Q: What is the target, and where does the binder sit?

A: It is a bacterial SRPBCC family protein. The binder, a nanobody, covers a hydrophobic helical patch and neighbouring loops and strands. All structures and effects on binding here come from computation, not experiment.

Q: The target sequence: MKVFSKIDINKSVNEIINLIKSPNNLEKFHPFCKTNTIDVWNEYNKIDYVNYYSGKSYKRQFTNINANGYTLDIYEDRKLATITWTVTSINNKSFIEITADLNMPYSLKIINLIIFHVYVKHVMKNYLNAVTKGLKMYMETKEIIHEDQFGKHIWYSAY

The starting nanobody, numbered sequentially rather than by an antibody scheme: QVQLVESGGGSVQAGGSLRLSCAASGVTSSILMEGWFRQAPGKQREFVAAIFVRPGNIYYADSVKGRFTITRDNAKNTMYLQMDSLKPEDTAVYYCNAFILLALDDFADYWGQGTQVTVSS

The two are predicted to dock like this:
Amino acid sequence: MKVFSKIDINKSVNEIINLIKSPNNLEKFHPFCKTNTIDVWNEYNKIDYVNYYSGKSYKRQFTNINANGYTLDIYEDRKLATITWTVTSINNKSFIEITADLNMPYSLKIINLIIFHVYVKHVMKNYLNAVTKGLKMYMETKEIIHEDQFGKHIWYSAY
Amino acid sequence: QVQLVESGGGSVQAGGSLRLSCAASGVTSSILMEGWFRQAPGKQREFVAAIFVRPGNIYYADSVKGRFTITRDNAKNTMYLQMDSLKPEDTAVYYCNAFILLALDDFADYWGQGTQVTVSS
Repeated sequence: MKVFSKIDINKSVNEIINLIKSPNNLEKFHPFCKTNTIDVWNEYNKIDYVNYYSGKSYKRQFTNINANGYTLDIYEDRKLATITWTVTSINNKSFIEITADLNMPYSLKIINLIIFHVYVKHVMKNYLNAVTKGLKMYMETKEIIHEDQFGKHIWYSAY
Repeated sequence: QVQLVESGGGSVQAGGSLRLSCAASGVTSSILMEGWFRQAPGKQREFVAAIFVRPGNIYYADSVKGRFTITRDNAKNTMYLQMDSLKPEDTAVYYCNAFILLALDDFADYWGQGTQVTVSS
């Protein structure tokens, strides 16, 4: 069950790639990330944490790093999602796309489909849109994105 | 924590009607979806109907579509199941359920005690 956000950024593909592959990078632009802490960061294995203002903490296990971005798995007590960050160039404009493939936790598949299409898809779309907007704004202005700069999120903000 | 209490079960002849109620109490503001499930003797619990608290979307199992109607009174925190054109196959214990989803890693479901529905041929 997939949801995505895509936005143009007035920076080169290489500048975007260099930022999103840097350690601790979420702290600069992610409006719901309080800290982005490193567990393992070497050539063969990258693991970090997104620590939200809500107090939630998700482990990020990188699984595929390539010239155009990366794929990672999100964990808490189980795998919550697979996330893909992809940087492209079309007509000399750079784009970032973030796709989340969600692992819905419900016992019945039909209930998972209903809850996803009615509720979870929209909540996650709002989340991803805030992240891509944060990345664009940080890269184009160099001003660090603050807590909830584009509004609160029902799952990841402090209340 | 949410507490759910069903009522309105009983015995009717085939073709008859019953109305079930599920009153919710406790911390109910986080409820995303409420539903009815049923369990016949020797069978697994099966989905019957669901309603989202907001915006009010409604879903039915194929076996009850057109015969059962789910509604919710938001002021009373009470869900209803109007069961019309009842068949012997509808005989089961009916459970109400409430789902809370605070994040993909933070969810809970709550169940009532169940109410017996018996449909005689």

The first design makes the CDR3 swaps p.Phe99Leu, p.Ile100Asp and p.Ala103Gly. Only Ala103 had steady contacts, with target Lys56 and Trp155. Does the modelled complex tighten or loosen?

A: It tightens, and this becomes the template. Leu99 packs against target Tyr106, Ile111 and Ile115, Asp100 forms a backbone hydrogen bond with Tyr106, and Gly103 only grazes its partners. Engaging idle positions probably helps.

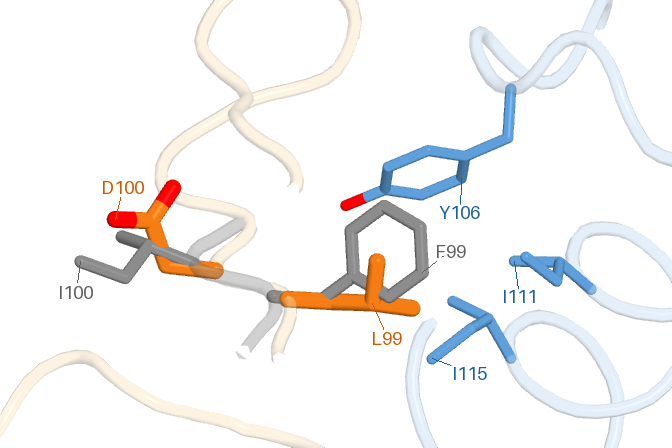
Swaps p.Phe99Leu and p.Ile100Asp, with old side chains gray, new ones orange, and target Tyr106, Ile111 and Ile115 blue. Each close-up shows one of several predicted models, with close polar atoms joined by dashes; some don't hold up in repeat predictions, and the text doesn't count them.

Q: Leu102 has a backbone bond to target Lys56, and Asp109 touches target Tyr106. Statement: p.Leu102Arg with p.Asp109Glu would impair recognition. True?

A: Not true; predicted recognition improves, and both join the template. Those contacts persist, and Glu109 adds a hydrogen bond to target Ser107, plausibly through its longer reach.

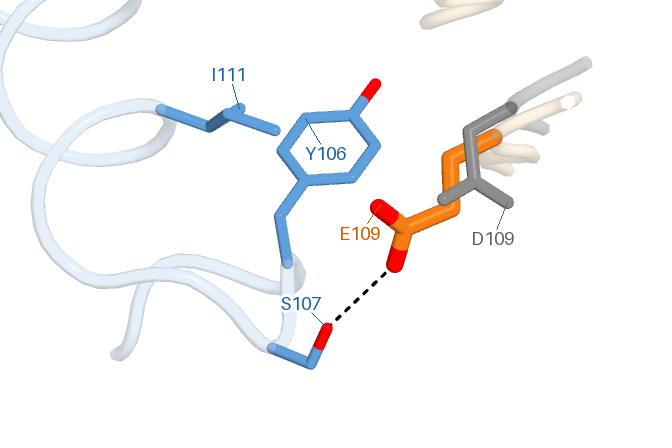
Swap p.Asp109Glu beside target Tyr106 and Ser107.

Q: CDR1's Leu32 touches target Ile115 and Tyr119; CDR2's Phe52 covers target Ile114, Ile115 and Val118. Do p.Leu32Phe and p.Phe52Val reduce affinity?

A: Yes, predicted affinity falls sharply. Phe32 keeps its partners, but Val52 reaches only Val118, probably leaving the helix poorly covered. The binder's Asp105 also loses its salt bridge to target Lys56.

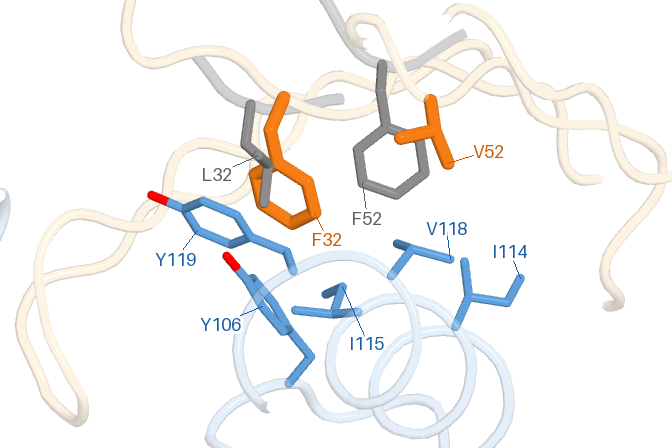
Swaps p.Phe52Val and p.Leu32Phe near target Ile114, Ile115, Val118 and Tyr119.

Q: Met33 touches target Ile115, Arg102 bonds to target Lys56, Gly103 grazes Lys56 and Trp155, and Phe107 rests on target Pro105 and Tyr106. Estimate the effect of p.Met33Ile, p.Arg102Lys, p.Gly103Ala and p.Phe107Pro.

A: They likely impair binding. Ile33 merely brushes target Ile114, Lys102's backbone bonds to Trp155 instead, and Ala103 packs against Lys56 and Trp155. Pro107 keeps its partners, but replacing glycine and adding proline may constrain CDR3.

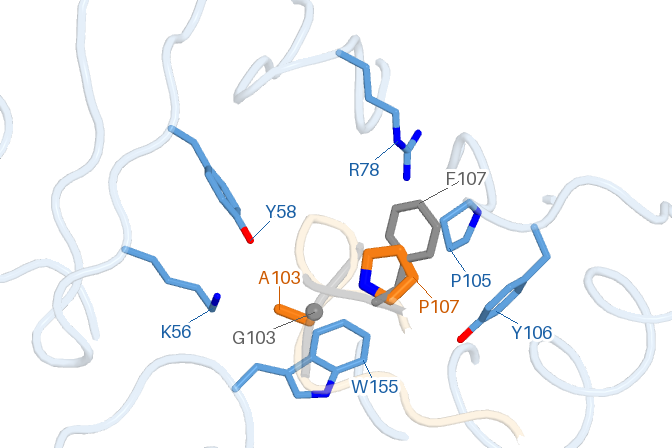
Swaps p.Phe107Pro and p.Gly103Ala near target Lys56, Pro105, Tyr106 and Trp155.

Q: Phe52 lies on the target helix, while Asp105 has that Lys56 salt bridge and a hydrogen bond to target Tyr58. Are p.Phe52Tyr and p.Asp105Asn likely to be harmful?

A: Yes, likely harmful. Tyr52 leaves target Ile114 and Ile115 for Tyr119, keeping Val118. Neutral Asn105 bonds to target Glu76, Asp77 and Arg78, which may not replace the lost charge pairing.

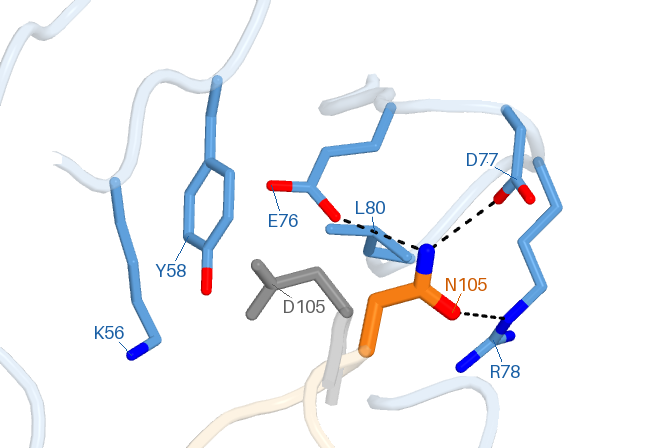
Swap p.Asp105Asn among target Lys56, Tyr58, Glu76, Asp77 and Arg78.

Q: Next come p.Met33Trp, p.Gly103Ser, p.Asp105Trp and p.Ala108Trp. Met33 touches target Ile115, Asp105 pairs with target Lys56, and the others make only glancing contact. Does the modelled complex tighten or loosen?

A: It loosens greatly. Trp33 shifts to target Ile111 and Ile114, Ser103 meets target Trp155, and Trp108 gains nothing. Trp105 packs against target Tyr58 and Leu80 without the aspartate's polar bonds, which bulk seemingly cannot replace.

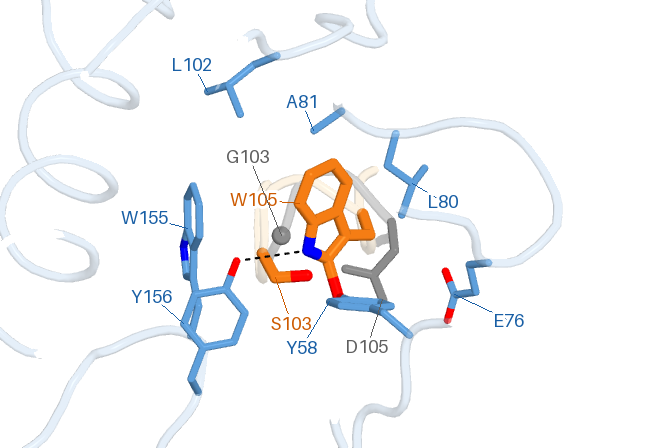
Swaps p.Asp105Trp and p.Gly103Ser near target Tyr58, Leu80 and Trp155.

Q: Leu32 touches target Ile115 and Tyr119, Gly103 grazes target Lys56 and Trp155, and Phe107 meets target Pro105 and Tyr106. Statement: p.Leu32Asn, p.Gly103Ala and p.Phe107Pro would impair recognition. True?

A: True, in the model. Asn32 hydrogen-bonds to Tyr119 but leaves Ile115. Ala103 and Pro107 pack as in their earlier pairing, while the binder's backbone bonds to Tyr106 and Lys56 disappear, again suggesting a disturbed CDR3.

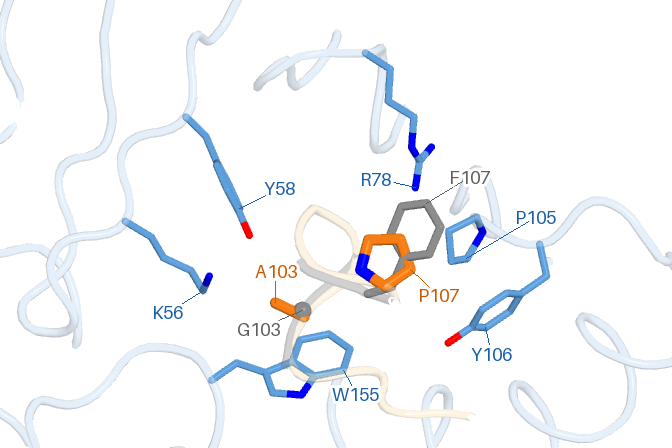
Swaps p.Phe107Pro and p.Gly103Ala beside target Lys56, Pro105, Tyr106 and Trp155.

Q: Arg102 and Asp105 hold target Lys56, and Leu104 has a backbone bond to target Arg78. Do p.Arg102Gln, p.Leu104Trp and p.Asp105His reduce affinity?

A: Yes, the predicted drop is large. Trp104 packs widely, reaching target Val120, Met124 and Trp155, and His105 still bonds to target Tyr58. However, these positions lose their bonds to Lys56 and Arg78, which presumably outweighs the extra packing.

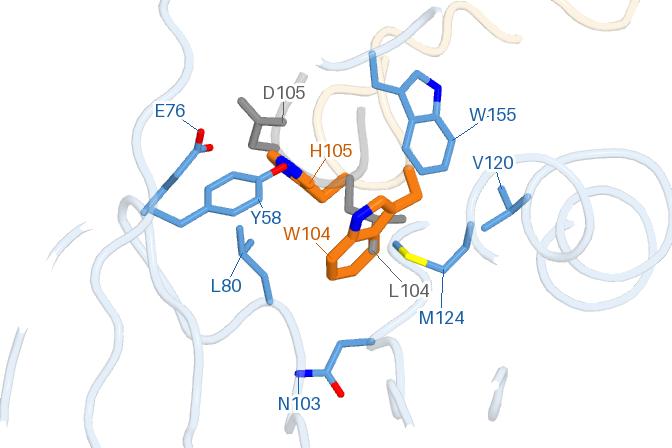
Swaps p.Leu104Trp and p.Asp105His near target Tyr58, Val120, Met124 and Trp155.

Q: Leu99 touches target Tyr106, Ile111 and Ile115; Leu101, target Tyr119 and Trp155. Phe107 rests on target Pro105 and Tyr106, which Ala108 grazes. Estimate the effect of p.Leu99Glu, p.Leu101Met, p.Phe107Tyr and p.Ala108Asn.

A: They likely improve binding, and all enter the template. Met101 adds target Pro105, Tyr106 and Val120, while the other swapped positions keep their contacts. Flexible methionine may fill the space between loop and helix better, though its contribution is not isolated.

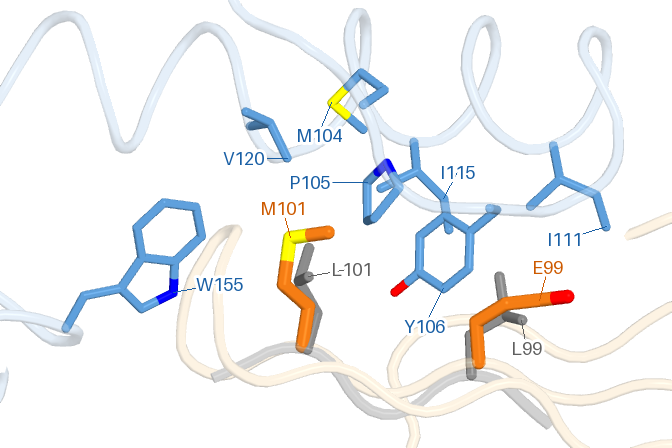
Swaps p.Leu101Met and p.Leu99Glu among target Pro105, Tyr106, Ile115 and Val120.

Q: Arg102 bonds to target Lys56, and Tyr107 rests on target Pro105 and Tyr106. Are p.Arg102Trp and p.Tyr107Asp likely to be harmful?

A: Yes, likely very harmful. Trp102 adds target Ile154 and Asp107 gains a salt bridge with target Arg78, but the binder's Met101 stops packing against target Trp155. An exposed charge pair may be poor compensation for an aromatic ring.

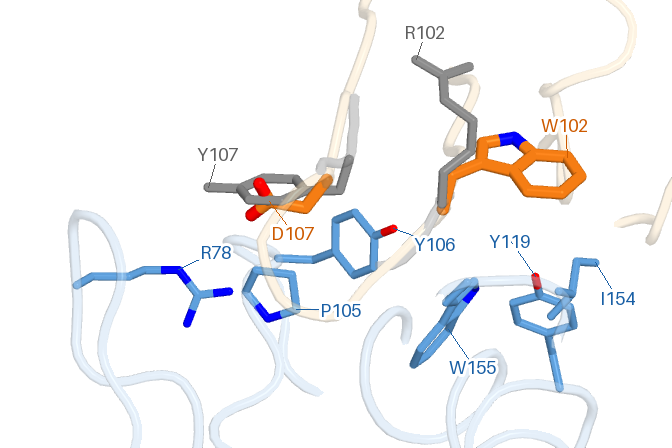
Swaps p.Tyr107Asp and p.Arg102Trp near target Arg78, Pro105, Tyr106 and Ile154.

Q: Phe52 covers target Ile114, Ile115 and Val118, and Asn108 brushes target Tyr106. Do p.Phe52Tyr and p.Asn108Ile tighten or loosen the modelled complex?

A: They loosen it considerably, and the binder shifts. Tyr52 retains only Ile115, and Ile108 has no lasting contact. The added hydroxyl may suit this greasy patch poorly.

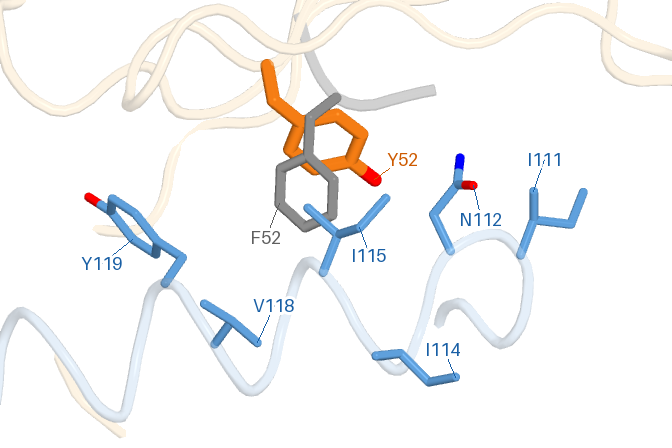
Swap p.Phe52Tyr beside target Ile114, Ile115 and Val118.

Q: CDR2's Asn57 grazes target Val118, Arg102 bonds to target Lys56, and Glu109 holds target Tyr106 and Ser107. Statement: p.Asn57Leu, p.Arg102Phe and p.Glu109His would impair recognition. True?

A: True; predicted recognition suffers badly. Phe102 keeps its backbone bond and packs against Lys56 and target Trp155, but neither Leu57 nor His109 makes steady contact. Losing the Ser107 hydrogen bonds probably contributes.

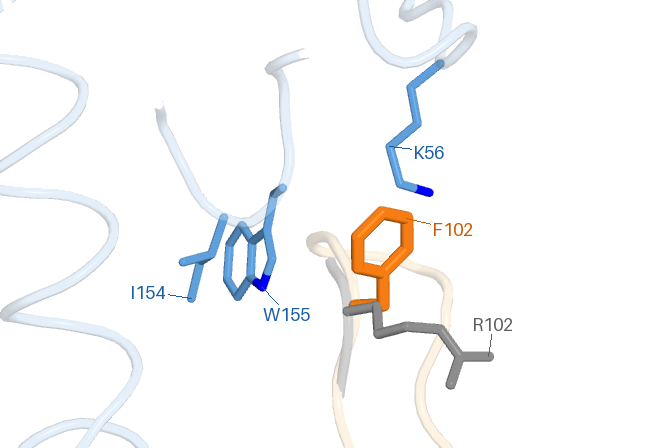
Swap p.Arg102Phe near target Lys56 and Trp155.

Q: Leu32 and Phe52 lie on the target helix, Gly103 grazes target Lys56 and Trp155, and Tyr107 meets target Pro105 and Tyr106. Do p.Leu32Phe, p.Phe52Leu, p.Gly103Trp and p.Tyr107His reduce affinity?

A: Yes, steeply in the model. Phe32 loses target Tyr119, and Leu52, like valine, reaches only target Val118. His107 keeps its partners, while Trp103 packs against Lys56 and Trp155, perhaps displacing Arg102's backbone bond to Lys56.

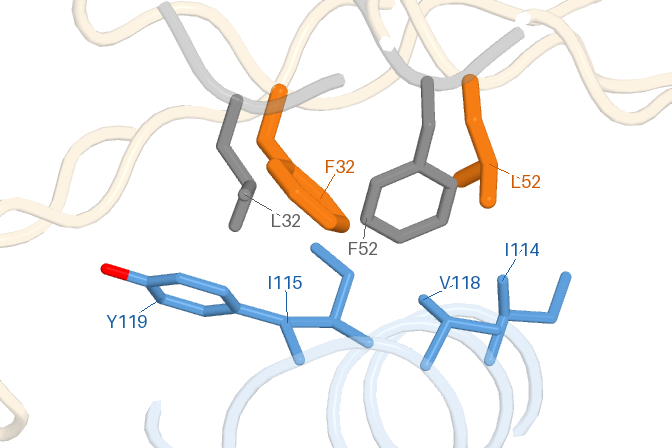
Swaps p.Phe52Leu and p.Leu32Phe near target Ile115, Val118 and Tyr119.

Q: Leu32 touches target Ile115 and Tyr119, and Gly103 skims target Lys56 and Trp155. Estimate the effect of p.Leu32Met and p.Gly103Ser.

A: They likely impair binding. Met32 keeps both partners and Ser103 hydrogen-bonds to Lys56, but the binder's Arg102 switches its backbone bond from Lys56 to Trp155. A side chain at 103 may rearrange this stretch.

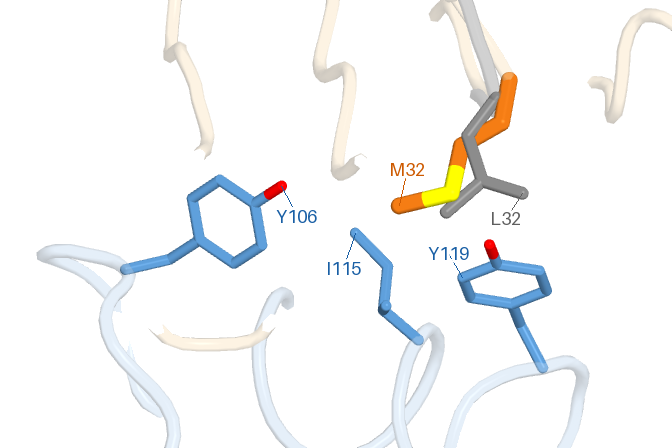
Swap p.Leu32Met beside target Ile115 and Tyr119.

Q: Glu99 touches target Tyr106, Ile111 and Ile115; Tyr107, target Pro105 and Tyr106. Are p.Glu99Tyr and p.Tyr107Ile likely to be harmful?

A: Yes, likely very harmful. Both keep their partners, so their own contacts do not explain it. The binder's Met101 does lose Pro105 and Tyr106, possibly crowded out by its new neighbours.

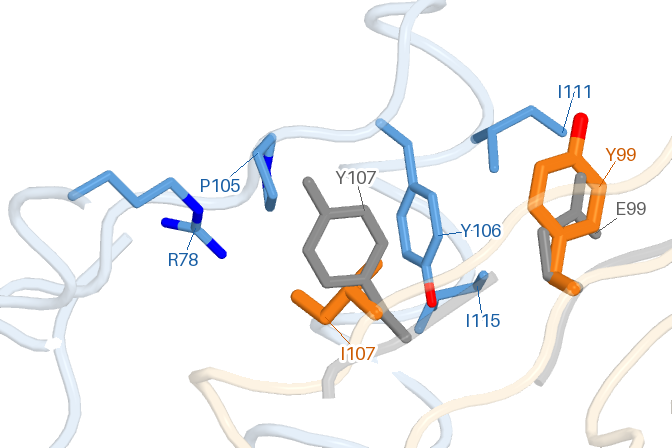
Swaps p.Glu99Tyr and p.Tyr107Ile near target Pro105, Tyr106, Ile111 and Ile115.

Q: Phe52 covers the target helix, Met101 bridges helix and loop, and Asp100 bonds to target Tyr106, which Asn108 brushes. Do p.Phe52Gln, p.Asp100Thr, p.Met101His and p.Asn108Ile tighten or loosen the modelled complex?

A: They loosen it drastically, leaving no reliable placement from which to read contacts. Making both Phe52 and Met101 polar plausibly removes key hydrophobic packing.

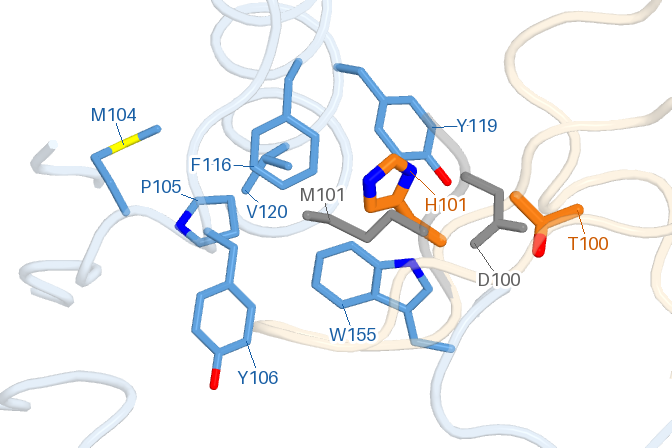
Swaps p.Met101His and p.Asp100Thr near target Pro105, Tyr106, Tyr119 and Trp155.

Q: Met33 touches target Ile114 and Ile115, and Glu99 target Tyr106, Ile111 and Ile115. CDR2's Arg54 and Ile58 lack steady contacts. Statement: p.Met33Leu, p.Arg54Glu, p.Ile58Thr and p.Glu99Asn would impair recognition. True?

A: Not true; predicted recognition stays about the same, and the template is kept. Leu33 adds Ile111, Asn99 loses Ile115, and Glu54 and Thr58 remain uninvolved. Gains and losses may cancel.

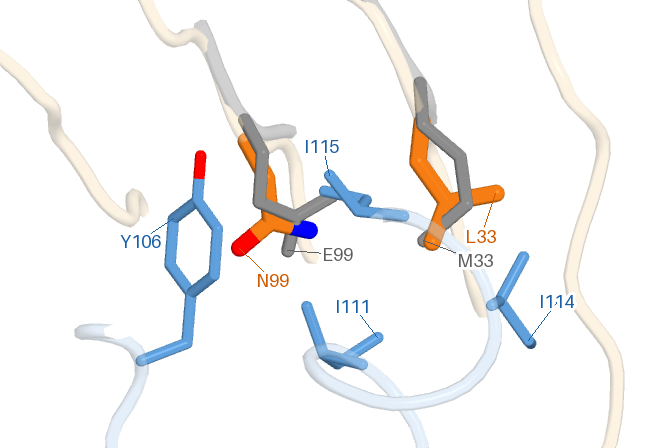
Swaps p.Met33Leu and p.Glu99Asn near target Tyr106, Ile111, Ile114 and Ile115.

Q: Which design is best overall?

A: The ninth, which includes the swaps of the first two. Its predicted binding is far better than the start's, with a confidently modelled interface.

Its sequence: QVQLVESGGGSVQAGGSLRLSCAASGVTSSILMEGWFRQAPGKQREFVAAIFVRPGNIYYADSVKGRFTITRDNAKNTMYLQMDSLKPEDTAVYYCNAEDMRGLDDYNEYWGQGTQVTVSS

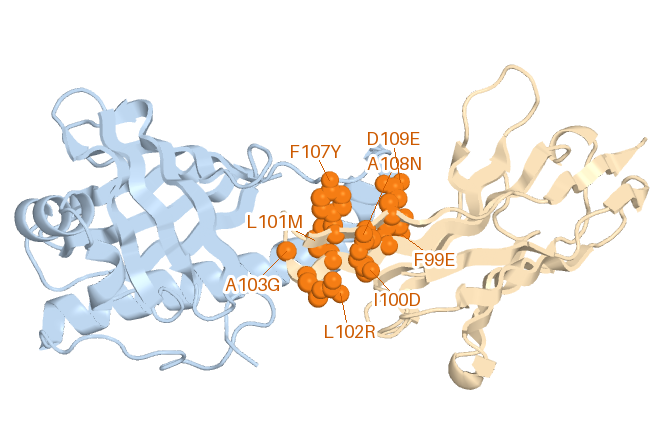
The final complex, with the target pale blue, the binder pale orange and changed side chains as orange spheres.

Q: What does this target want from a binder?

A: The predictions favor hydrophobic cover over the target's helical patch from Ile110 to Val120, supplied by the binder's Phe52, Leu32, methionine or leucine at 33, and framework Phe37 and Phe47. In CDR3, they favor flexible Met101 between helix and loop, a phenylalanine or tyrosine at 107 against target Pro105 and Tyr106, and glycine at 103.

The favored polar anchors are Asp105 and Asp106 against target Lys56, Glu109 against target Ser107, and backbone bonds from Asp100, Arg102 and Leu104. Since swaps always come in groups, individual credit is inferred. Still, the predictions argue against shrinking Phe52 or making it polar, removing Asp105's charge, adding a side chain at 103, or trading these anchors for bulk.